Designing a minibinder for nucleoside 2-deoxyribosyltransferase

The target is a nucleoside 2-deoxyribosyltransferase from a marine sediment metagenome.

Target sequence: MKVYLSHAMRGKPNFALNTPKHNENCEVAMRIAEQLRKLFPKLYIYVPAESEPFIGAAYKKGYLNIEQILELDCIIVDQCDVVIVYVPNGDELQGGRLVEYNHAIRTNKPVCIFHKVEEAVDYIEAQYRRELI

Starting binder sequence: MSSSASSSSRRAREEAIDLMADVLALVFTGEISPEELRRRIREAERLARRSGQQRLFDLFAFYIRILFKRRSQ

In silico complex, binder last:
Amino acid sequence: MKVYLSHAMRGKPNFALNTPKHNENCEVAMRIAEQLRKLFPKLYIYVPAESEPFIGAAYKKGYLNIEQILELDCIIVDQCDVVIVYVPNGDELQGGRLVEYNHAIRTNKPVCIFHKVEEAVDYIEAQYRRELI
Amino acid sequence: MSSSASSSSRRAREEAIDLMADVLALVFTGEISPEELRRRIREAERLARRSGQQRLFDLFAFYIRILFKRRSQ
Repeated sequence: MKVYLSHAMRGKPNFALNTPKHNENCEVAMRIAEQLRKLFPKLYIYVPAESEPFIGAAYKKGYLNIEQILELDCIIVDQCDVVIVYVPNGDELQGGRLVEYNHAIRTNKPVCIFHKVEEAVDYIEAQYRRELI
Repeated sequence: MSSSASSSSRRAREEAIDLMADVLALVFTGEISPEELRRRIREAERLARRSGQQRLFDLFAFYIRILFKRRSQ
């Protein structure tokens, strides 16, 4: 099973690299992925924060704009079986996460919004049960 | 005061990341031949190994495979 972890990365209102908010978002995403990888050792989890070094470099060099980066993200979503979207309490589903969520809905891909890692765990377990049938 | 040992490793890391970004852009636009792609990927892997970036290279290679598969359609 391949899971796409949709998470905040560069924040609002701008596409800012290496800010405290950008670093915090990436650290949170990596922590969530670590927890899920421990619970599901056979699970492949794609985490956009882990690709940021070369994606961010391509953006800084002017090779890719934000629209093209989101297109790449949706191409990766197409290669995954399940999408989980992290929206912590007090946050709003917007920007890149909204694009990825809507793409999953439009293509009939299983997708879950979660506020706590336990909700994502429950959803992934439910997807495994479907595959056993 | 100078961190010359980590400076060399840091330069290799930056060079690997730059090459990955270049290759990603060329593959995304379709402006690279399979032969040139293989050459640049091997170079990116060598630089990544020298700088301890093997996990980043594996993820980059996954990206490239996906983009190349899409082009084959």

Every structure and every effect on binding described here is predicted by computation, not measured.

Step 1. What happens when the starting binder takes histidine in place of Ile17, methionine in place of Ala21 and histidine in place of Tyr63?

Prediction: The combination is harmful. Binder residue 17 loses its contact with target Pro53. His63 keeps a hydrogen bond to target Tyr46 but gives up the tyrosine's contacts with target Ser51, Phe54 and Ile76. Met21 reaches more of the target than alanine does, yet the lost nonpolar packing may outweigh that. No single replacement can be blamed, and the starting binder remains the parent sequence.

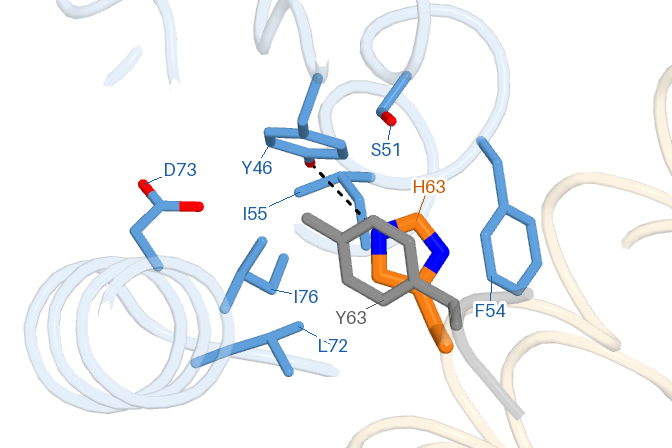
Histidine (orange) in place of binder Tyr63 (gray), with target residues in blue, including Tyr46, Phe54, Ile55 and Ile76. Each close-up shows one of several predicted models, with close polar atoms joined by dashes; the description keeps to bonds found in a majority of the models.

Step 2. How does the binder fare with glutamate in place of Asp22?

Prediction: This replacement is helpful. Aspartate forms a salt bridge with target Lys61 and a hydrogen bond to target Tyr63, whereas the longer glutamate only rests against that tyrosine. Nearby, binder Ala21 and Ala25 gain contacts with target Tyr63 and Leu64 respectively. The first helix may sit better against this loop, though the contacts do not clearly explain the gain. Glu22 enters the parent sequence.

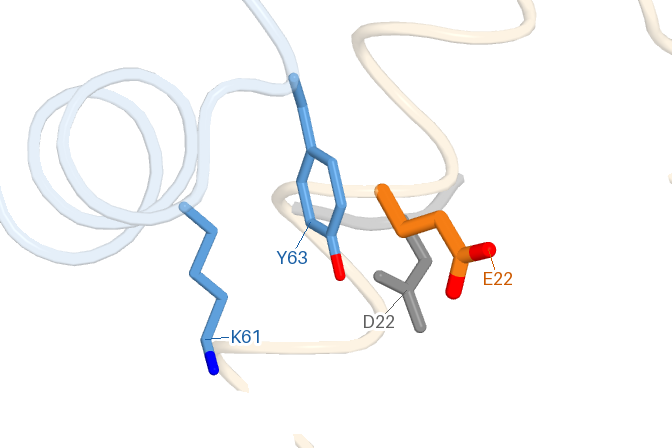
Glutamate in place of binder Asp22, beside target Lys61 and Tyr63.

Step 3. What follows from glutamine in place of binder Leu59?

Prediction: The effect is harmful. Leucine lies against target Glu50 and Phe54. Glutamine keeps both contacts, reaches target Tyr46, and forms hydrogen bonds to target Ser51 and the backbone of Val47. These additions do not explain the decline, and they show that extra hydrogen bonds need not improve a design. The parent sequence keeps leucine.

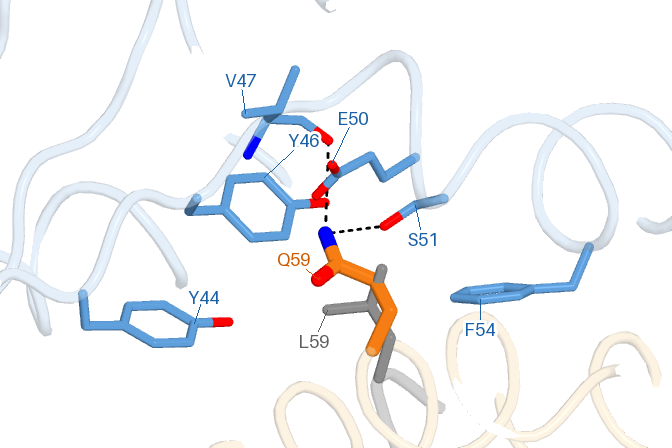
Glutamine in place of binder Leu59, among target Tyr46, Val47, Glu50, Ser51 and Phe54.

Step 4. What is the effect of histidine in place of binder Arg70?

Prediction: The swap is harmless, with no clear gain. Both side chains lean on target Ile75, which suggests that this contact does not require arginine's length or charge. The parent sequence is unchanged.

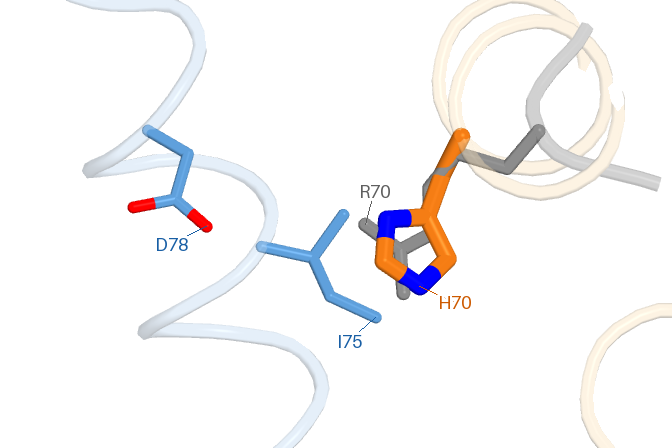
Histidine in place of binder Arg70, near target Ile75 and Asp78.

Step 5. What happens when the binder has alanine in place of both Leu59 and Ile64, threonine in place of Ile66 and arginine in place of Lys69?

Prediction: Together they are helpful. In the binder's third helix, Ala59 keeps contact with target Glu50 but leaves Phe54, and residue 64 has no stable target contact in either form. Thr66 touches target Ile76 as well as Gln79, while Arg69 makes a new hydrogen bond to that glutamine. Binder Arg55 also gains a salt bridge with target Glu34. These polar links may contribute, but the credit cannot be divided. All four replacements pass into the parent sequence.

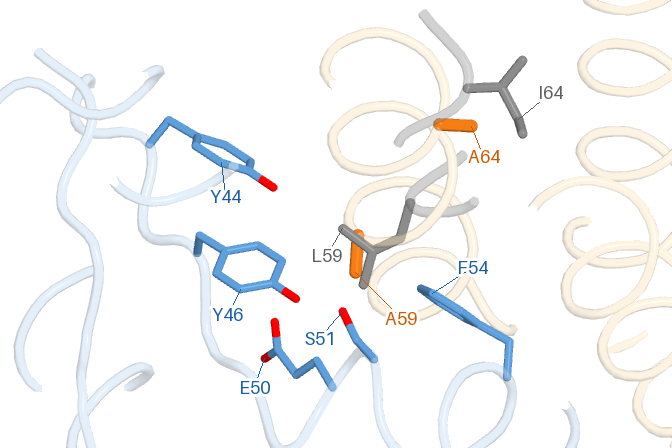
Alanine in place of binder Leu59 and Ile64, shown with target Tyr46, Glu50, Ser51 and Phe54.

Step 6. How does the binder respond to glycine in place of Ala25?

Prediction: The change is harmless. Alanine's methyl group meets target Tyr63, while glycine only grazes the ring, so this small contact seems to matter little. The parent sequence retains alanine.

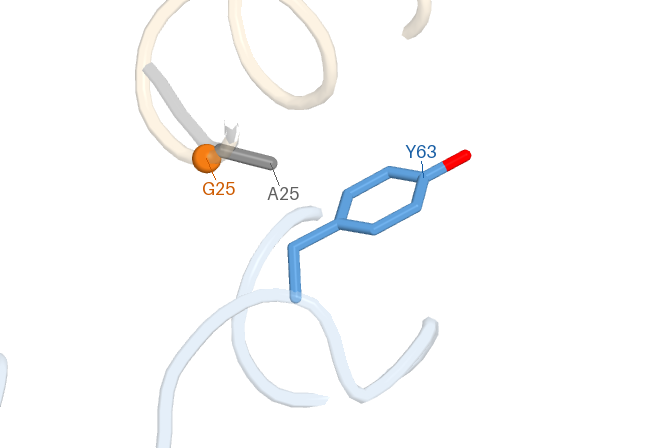
Glycine in place of binder Ala25, next to target Tyr63.

Step 7. What comes of leucine in place of binder Ile17?

Prediction: This too is harmless. Leucine preserves isoleucine's contact with target Pro53 and extends to Phe54, without a clear benefit. Either branched hydrocarbon appears to suit this nonpolar spot. Ile17 stays.

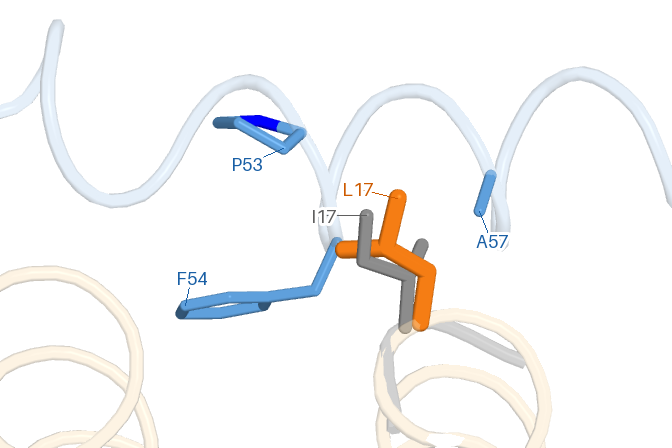
Leucine in place of binder Ile17, near target Pro53, Phe54 and Ala57.

Step 8. How does the binder fare with alanine in place of Leu56, isoleucine in place of Ala59 and methionine in place of Phe62?

Prediction: The set is very harmful. Binder Phe62 nestles among target Lys2, Tyr44, Tyr46, Ile76, Gln79 and Cys80, of which methionine retains only Tyr46. Ala56 merely brushes target Phe54, where leucine covers both Pro53 and Phe54. Ile59 adds contacts with target Ser51 and Phe54, apparently too little to offset the lost packing. None of the replacements is kept.

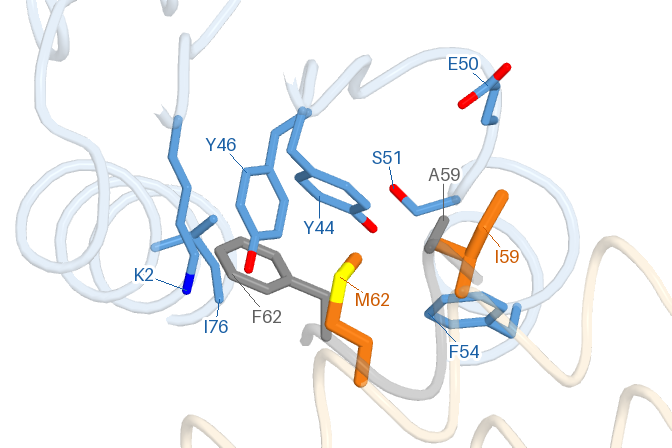
Methionine in place of binder Phe62 and isoleucine in place of Ala59, with target Tyr44, Tyr46, Glu50, Phe54 and Ile76.

Step 9. What does glutamine in place of binder Phe62 do on its own?

Prediction: It is very harmful. Of the target residues around the phenylalanine, glutamine reaches only Tyr44. The links from binder Arg55 to target Glu34 and from binder Arg69 to target Gln79 also disappear. Because this replacement is isolated, it shows that position 62 matters, probably because a broad, flat ring fills the space beside the target's tyrosines and Ile76. Phe62 remains in the parent sequence.

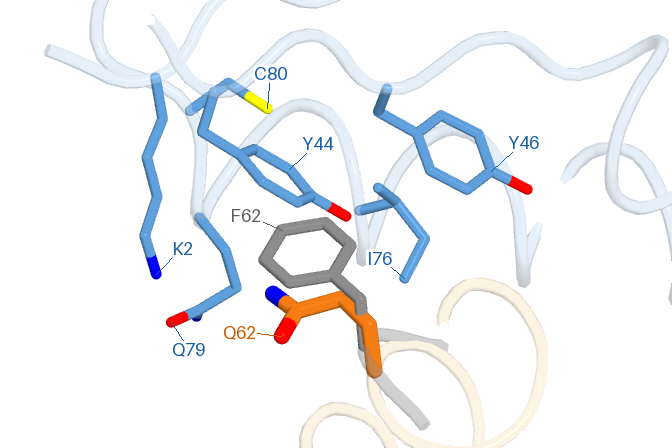
Glutamine in place of binder Phe62, with target Lys2, Tyr44, Tyr46, Ile76, Gln79 and Cys80.

Step 10. What results when the binder takes glutamine in place of Thr29 and threonine in place of both Ala59 and Tyr63?

Prediction: The three together are helpful. Thr59 extends alanine's contact with target Glu50 to Tyr46, Ser51 and Phe54. Binder Thr63 still meets target Phe54, Leu72 and Ile76, though it gives up the tyrosine's contacts with target Tyr46 and Ile55 and its hydrogen bond to Asp73. Gln29 only skims target Tyr63, and binder Arg55 gains a salt bridge with target Glu50. The compact threonines may fit well as a pair, one turn apart, but neither is tested alone. This becomes the parent sequence.

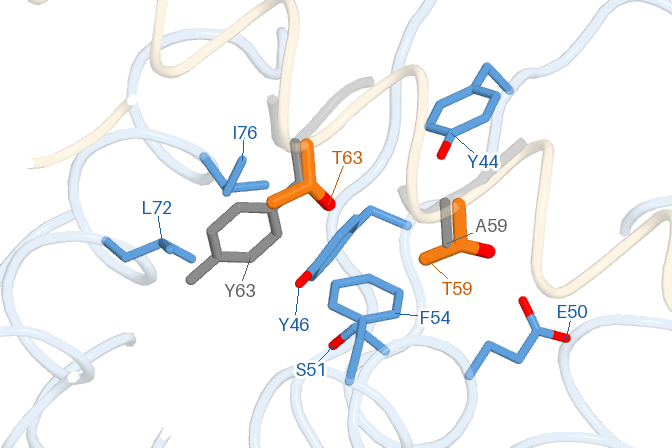
Threonine in place of binder Tyr63 and Ala59, facing target Tyr46, Glu50, Phe54, Leu72 and Ile76.

Step 11. What is the effect of alanine in place of binder Phe60?

Prediction: The replacement is harmful. Both residues touch target Phe54, but a methyl group presumably covers that ring less well than another aromatic ring does. Binder Thr66 also loses contact with target Ile76. Phe60 is retained.

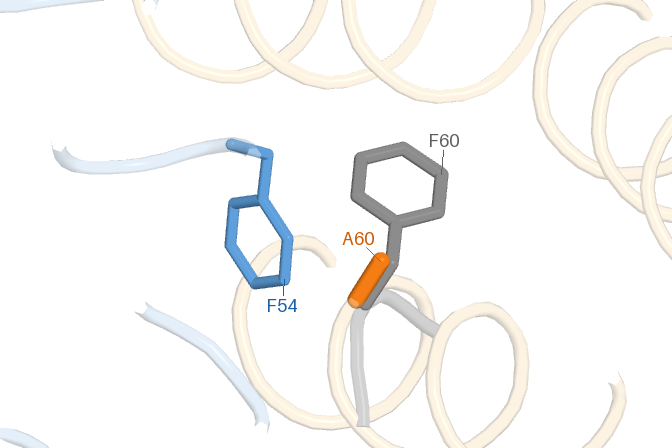
Alanine in place of binder Phe60, beside target Phe54.

Step 12. How does the binder respond to serine in place of Ala21, histidine in place of Thr59 and isoleucine in place of Leu67?

Prediction: Overall the changes are harmless. Ser21 keeps alanine's contacts with target Ala57, Ala58 and Tyr63 and adds a hydrogen bond to Lys61. His59 leaves target Ser51 but forms hydrogen bonds to Tyr44 and Glu50. Ile67 settles against target Leu72, which leucine only grazes. The new polar bonds may do no more than repay the cost of shedding water. The parent sequence stands.

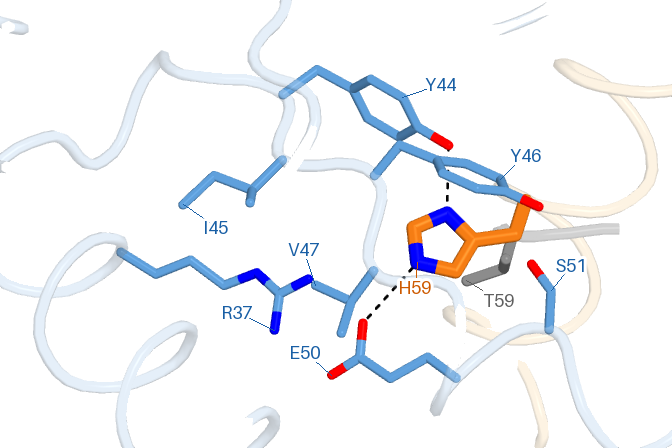
Histidine in place of binder Thr59, near target Tyr44, Tyr46, Glu50 and Ser51.

Step 13. What happens when the binder has leucine in place of Ile17, glutamine in place of Asp18, histidine in place of Ala21 and isoleucine in place of Phe62?

Prediction: This combination is very harmful. The binder shifts on the target, and Ile62 holds only target Ile76. Neutral Gln18 loses aspartate's salt bridge with target Lys61. His21 trades alanine's contacts for target Phe54, and Leu17 slips off target Pro53. Given step 9, losing the ring at 62 is a likely cause, though the other replacements may add to it. All are dropped.

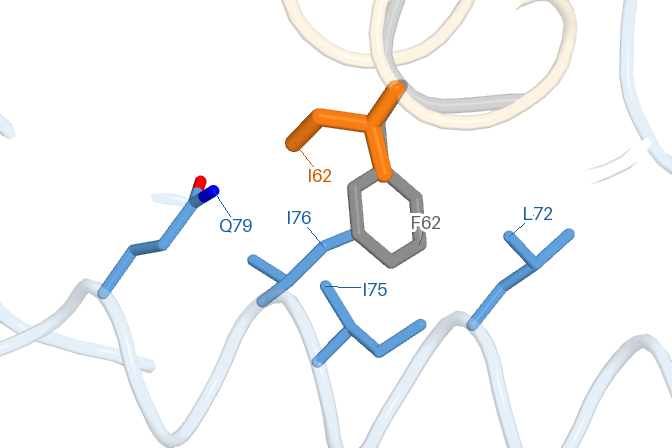
Isoleucine in place of binder Phe62, with the old binder laid onto the new pose, near target Leu72, Ile75, Ile76 and Gln79.

Step 14. How does the binder fare with valine in place of both Arg13 and Ile17, and isoleucine in place of Gln29?

Prediction: These replacements are harmless. Val17 maintains the contact with target Pro53. Binder residues 13 and 29 lose only glancing contacts, with target Pro53 and Tyr63 respectively, so they probably lie at the fringe of the interface. Nothing is carried forward.

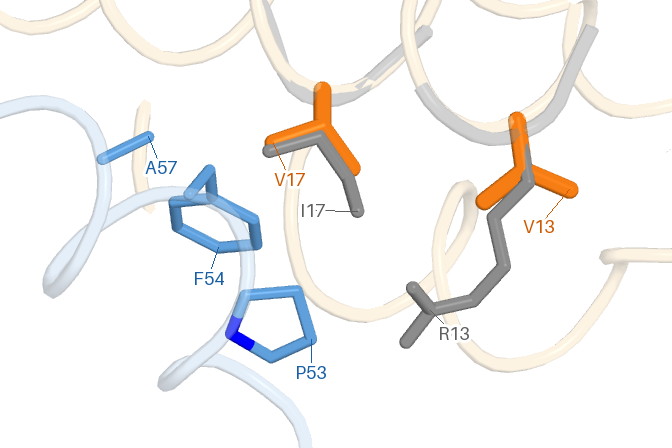
Valine in place of binder Ile17 and Arg13, shown with target Pro53, Phe54 and Ala57.

Step 15. What follows when the binder takes glutamate in place of Met20, leucine in place of Thr59 and isoleucine in place of Thr66?

Prediction: The net effect is harmful. Glu20 still touches target Phe54, but brings a charge to a ring that likely prefers methionine's nonpolar chain. Leu59 meets the same target residues as threonine, while Ile66 keeps target Gln79 and loses Ile75 and Ile76. Any of the three could contribute, and the parent sequence stays as it is.

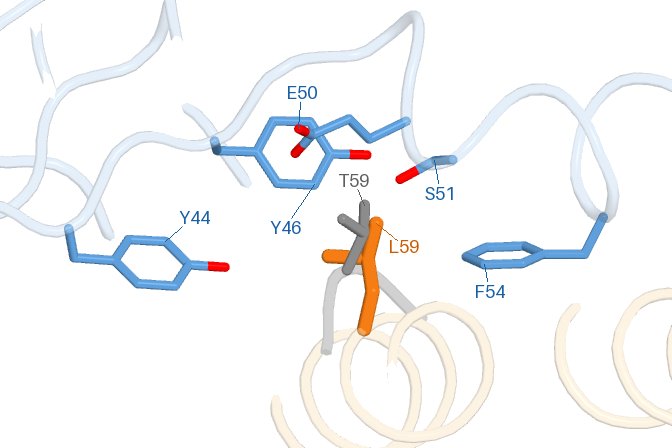
Leucine in place of binder Thr59, among target Tyr44, Tyr46, Glu50, Ser51 and Phe54.

Step 16. What happens when the binder has alanine in place of Thr59, arginine in place of Phe62, isoleucine in place of Thr66 and proline in place of Arg70?

Prediction: The group is very harmful. Arg62 forms a salt bridge with target Glu50, but approaches the like charge of target Arg37 and keeps only Tyr44 of the ring's neighbours. Ala59 retains just target Glu50, and Ile66 leaves target Ile75. Pro70 loses arginine's contact with Ile75 and its salt bridge with target Asp78, and may also distort the helix. Losing Phe62 is again a plausible major cause. The replacements are discarded.

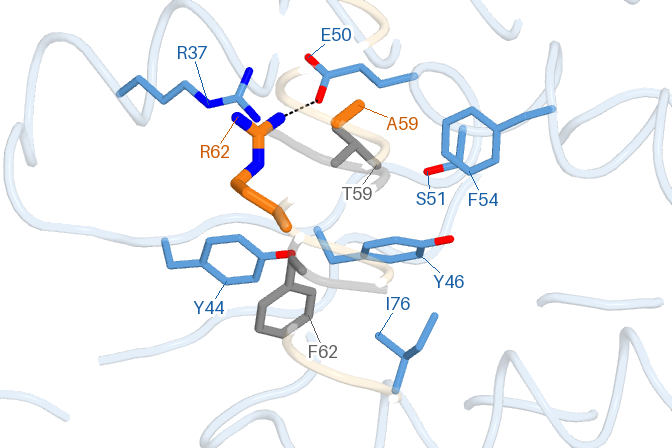
Arginine in place of binder Phe62 and alanine in place of Thr59, with target Arg37, Tyr44, Tyr46, Glu50 and Phe54.

The best design overall is the parent sequence from step 10, predicted to be far better than the start, with a confidently modelled interface. Its new residues are Glu22, Gln29, Thr59, Thr63, Ala64, Thr66 and Arg69.

Final binder sequence: MSSSASSSSRRAREEAIDLMAEVLALVFQGEISPEELRRRIREAERLARRSGQQRLFDTFAFTARTLFRRRSQ

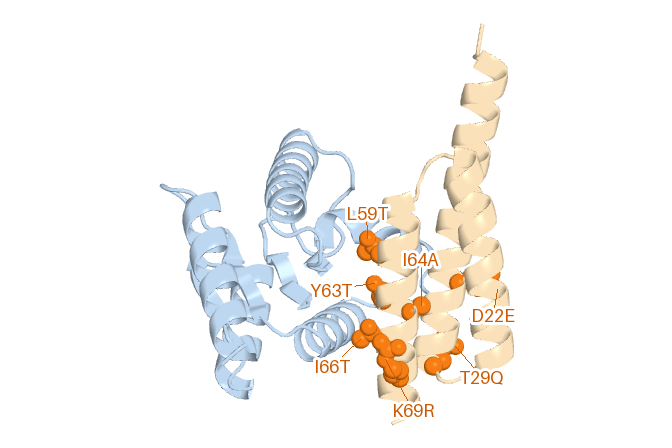
The final complex, with the target in pale blue, the binder in pale orange and the side chains that differ from the start as orange spheres.

For this target, the predictions most clearly favor phenylalanine at binder position 62, set against target Tyr44, Tyr46 and Ile76. They also favor nonpolar cover for target Pro53 and Phe54, supplied by binder Met20, Leu24, Leu56, Phe60 and a branched side chain at 17. Among these, Phe60 has direct evidence that its bulk matters. Binder Phe28 adds packing against target Leu64, Gln68 and Glu71.

Compact side chains appear to suit binder positions 21, 59, 63 and 66, with alanine at the first and threonine at the others, although that evidence comes from combined replacements. Glutamate is favored over aspartate at 22. Salt bridges complete the modelled interface, joining binder Asp18 to target Lys61, binder Arg55 to target Glu34 and Glu50, and binder Arg70 to target Asp78.

The predictions argue against removing the ring at binder position 62, shrinking Phe60 to alanine or putting glutamine at 59, and give no reason to add hydrogen bonds for their own sake.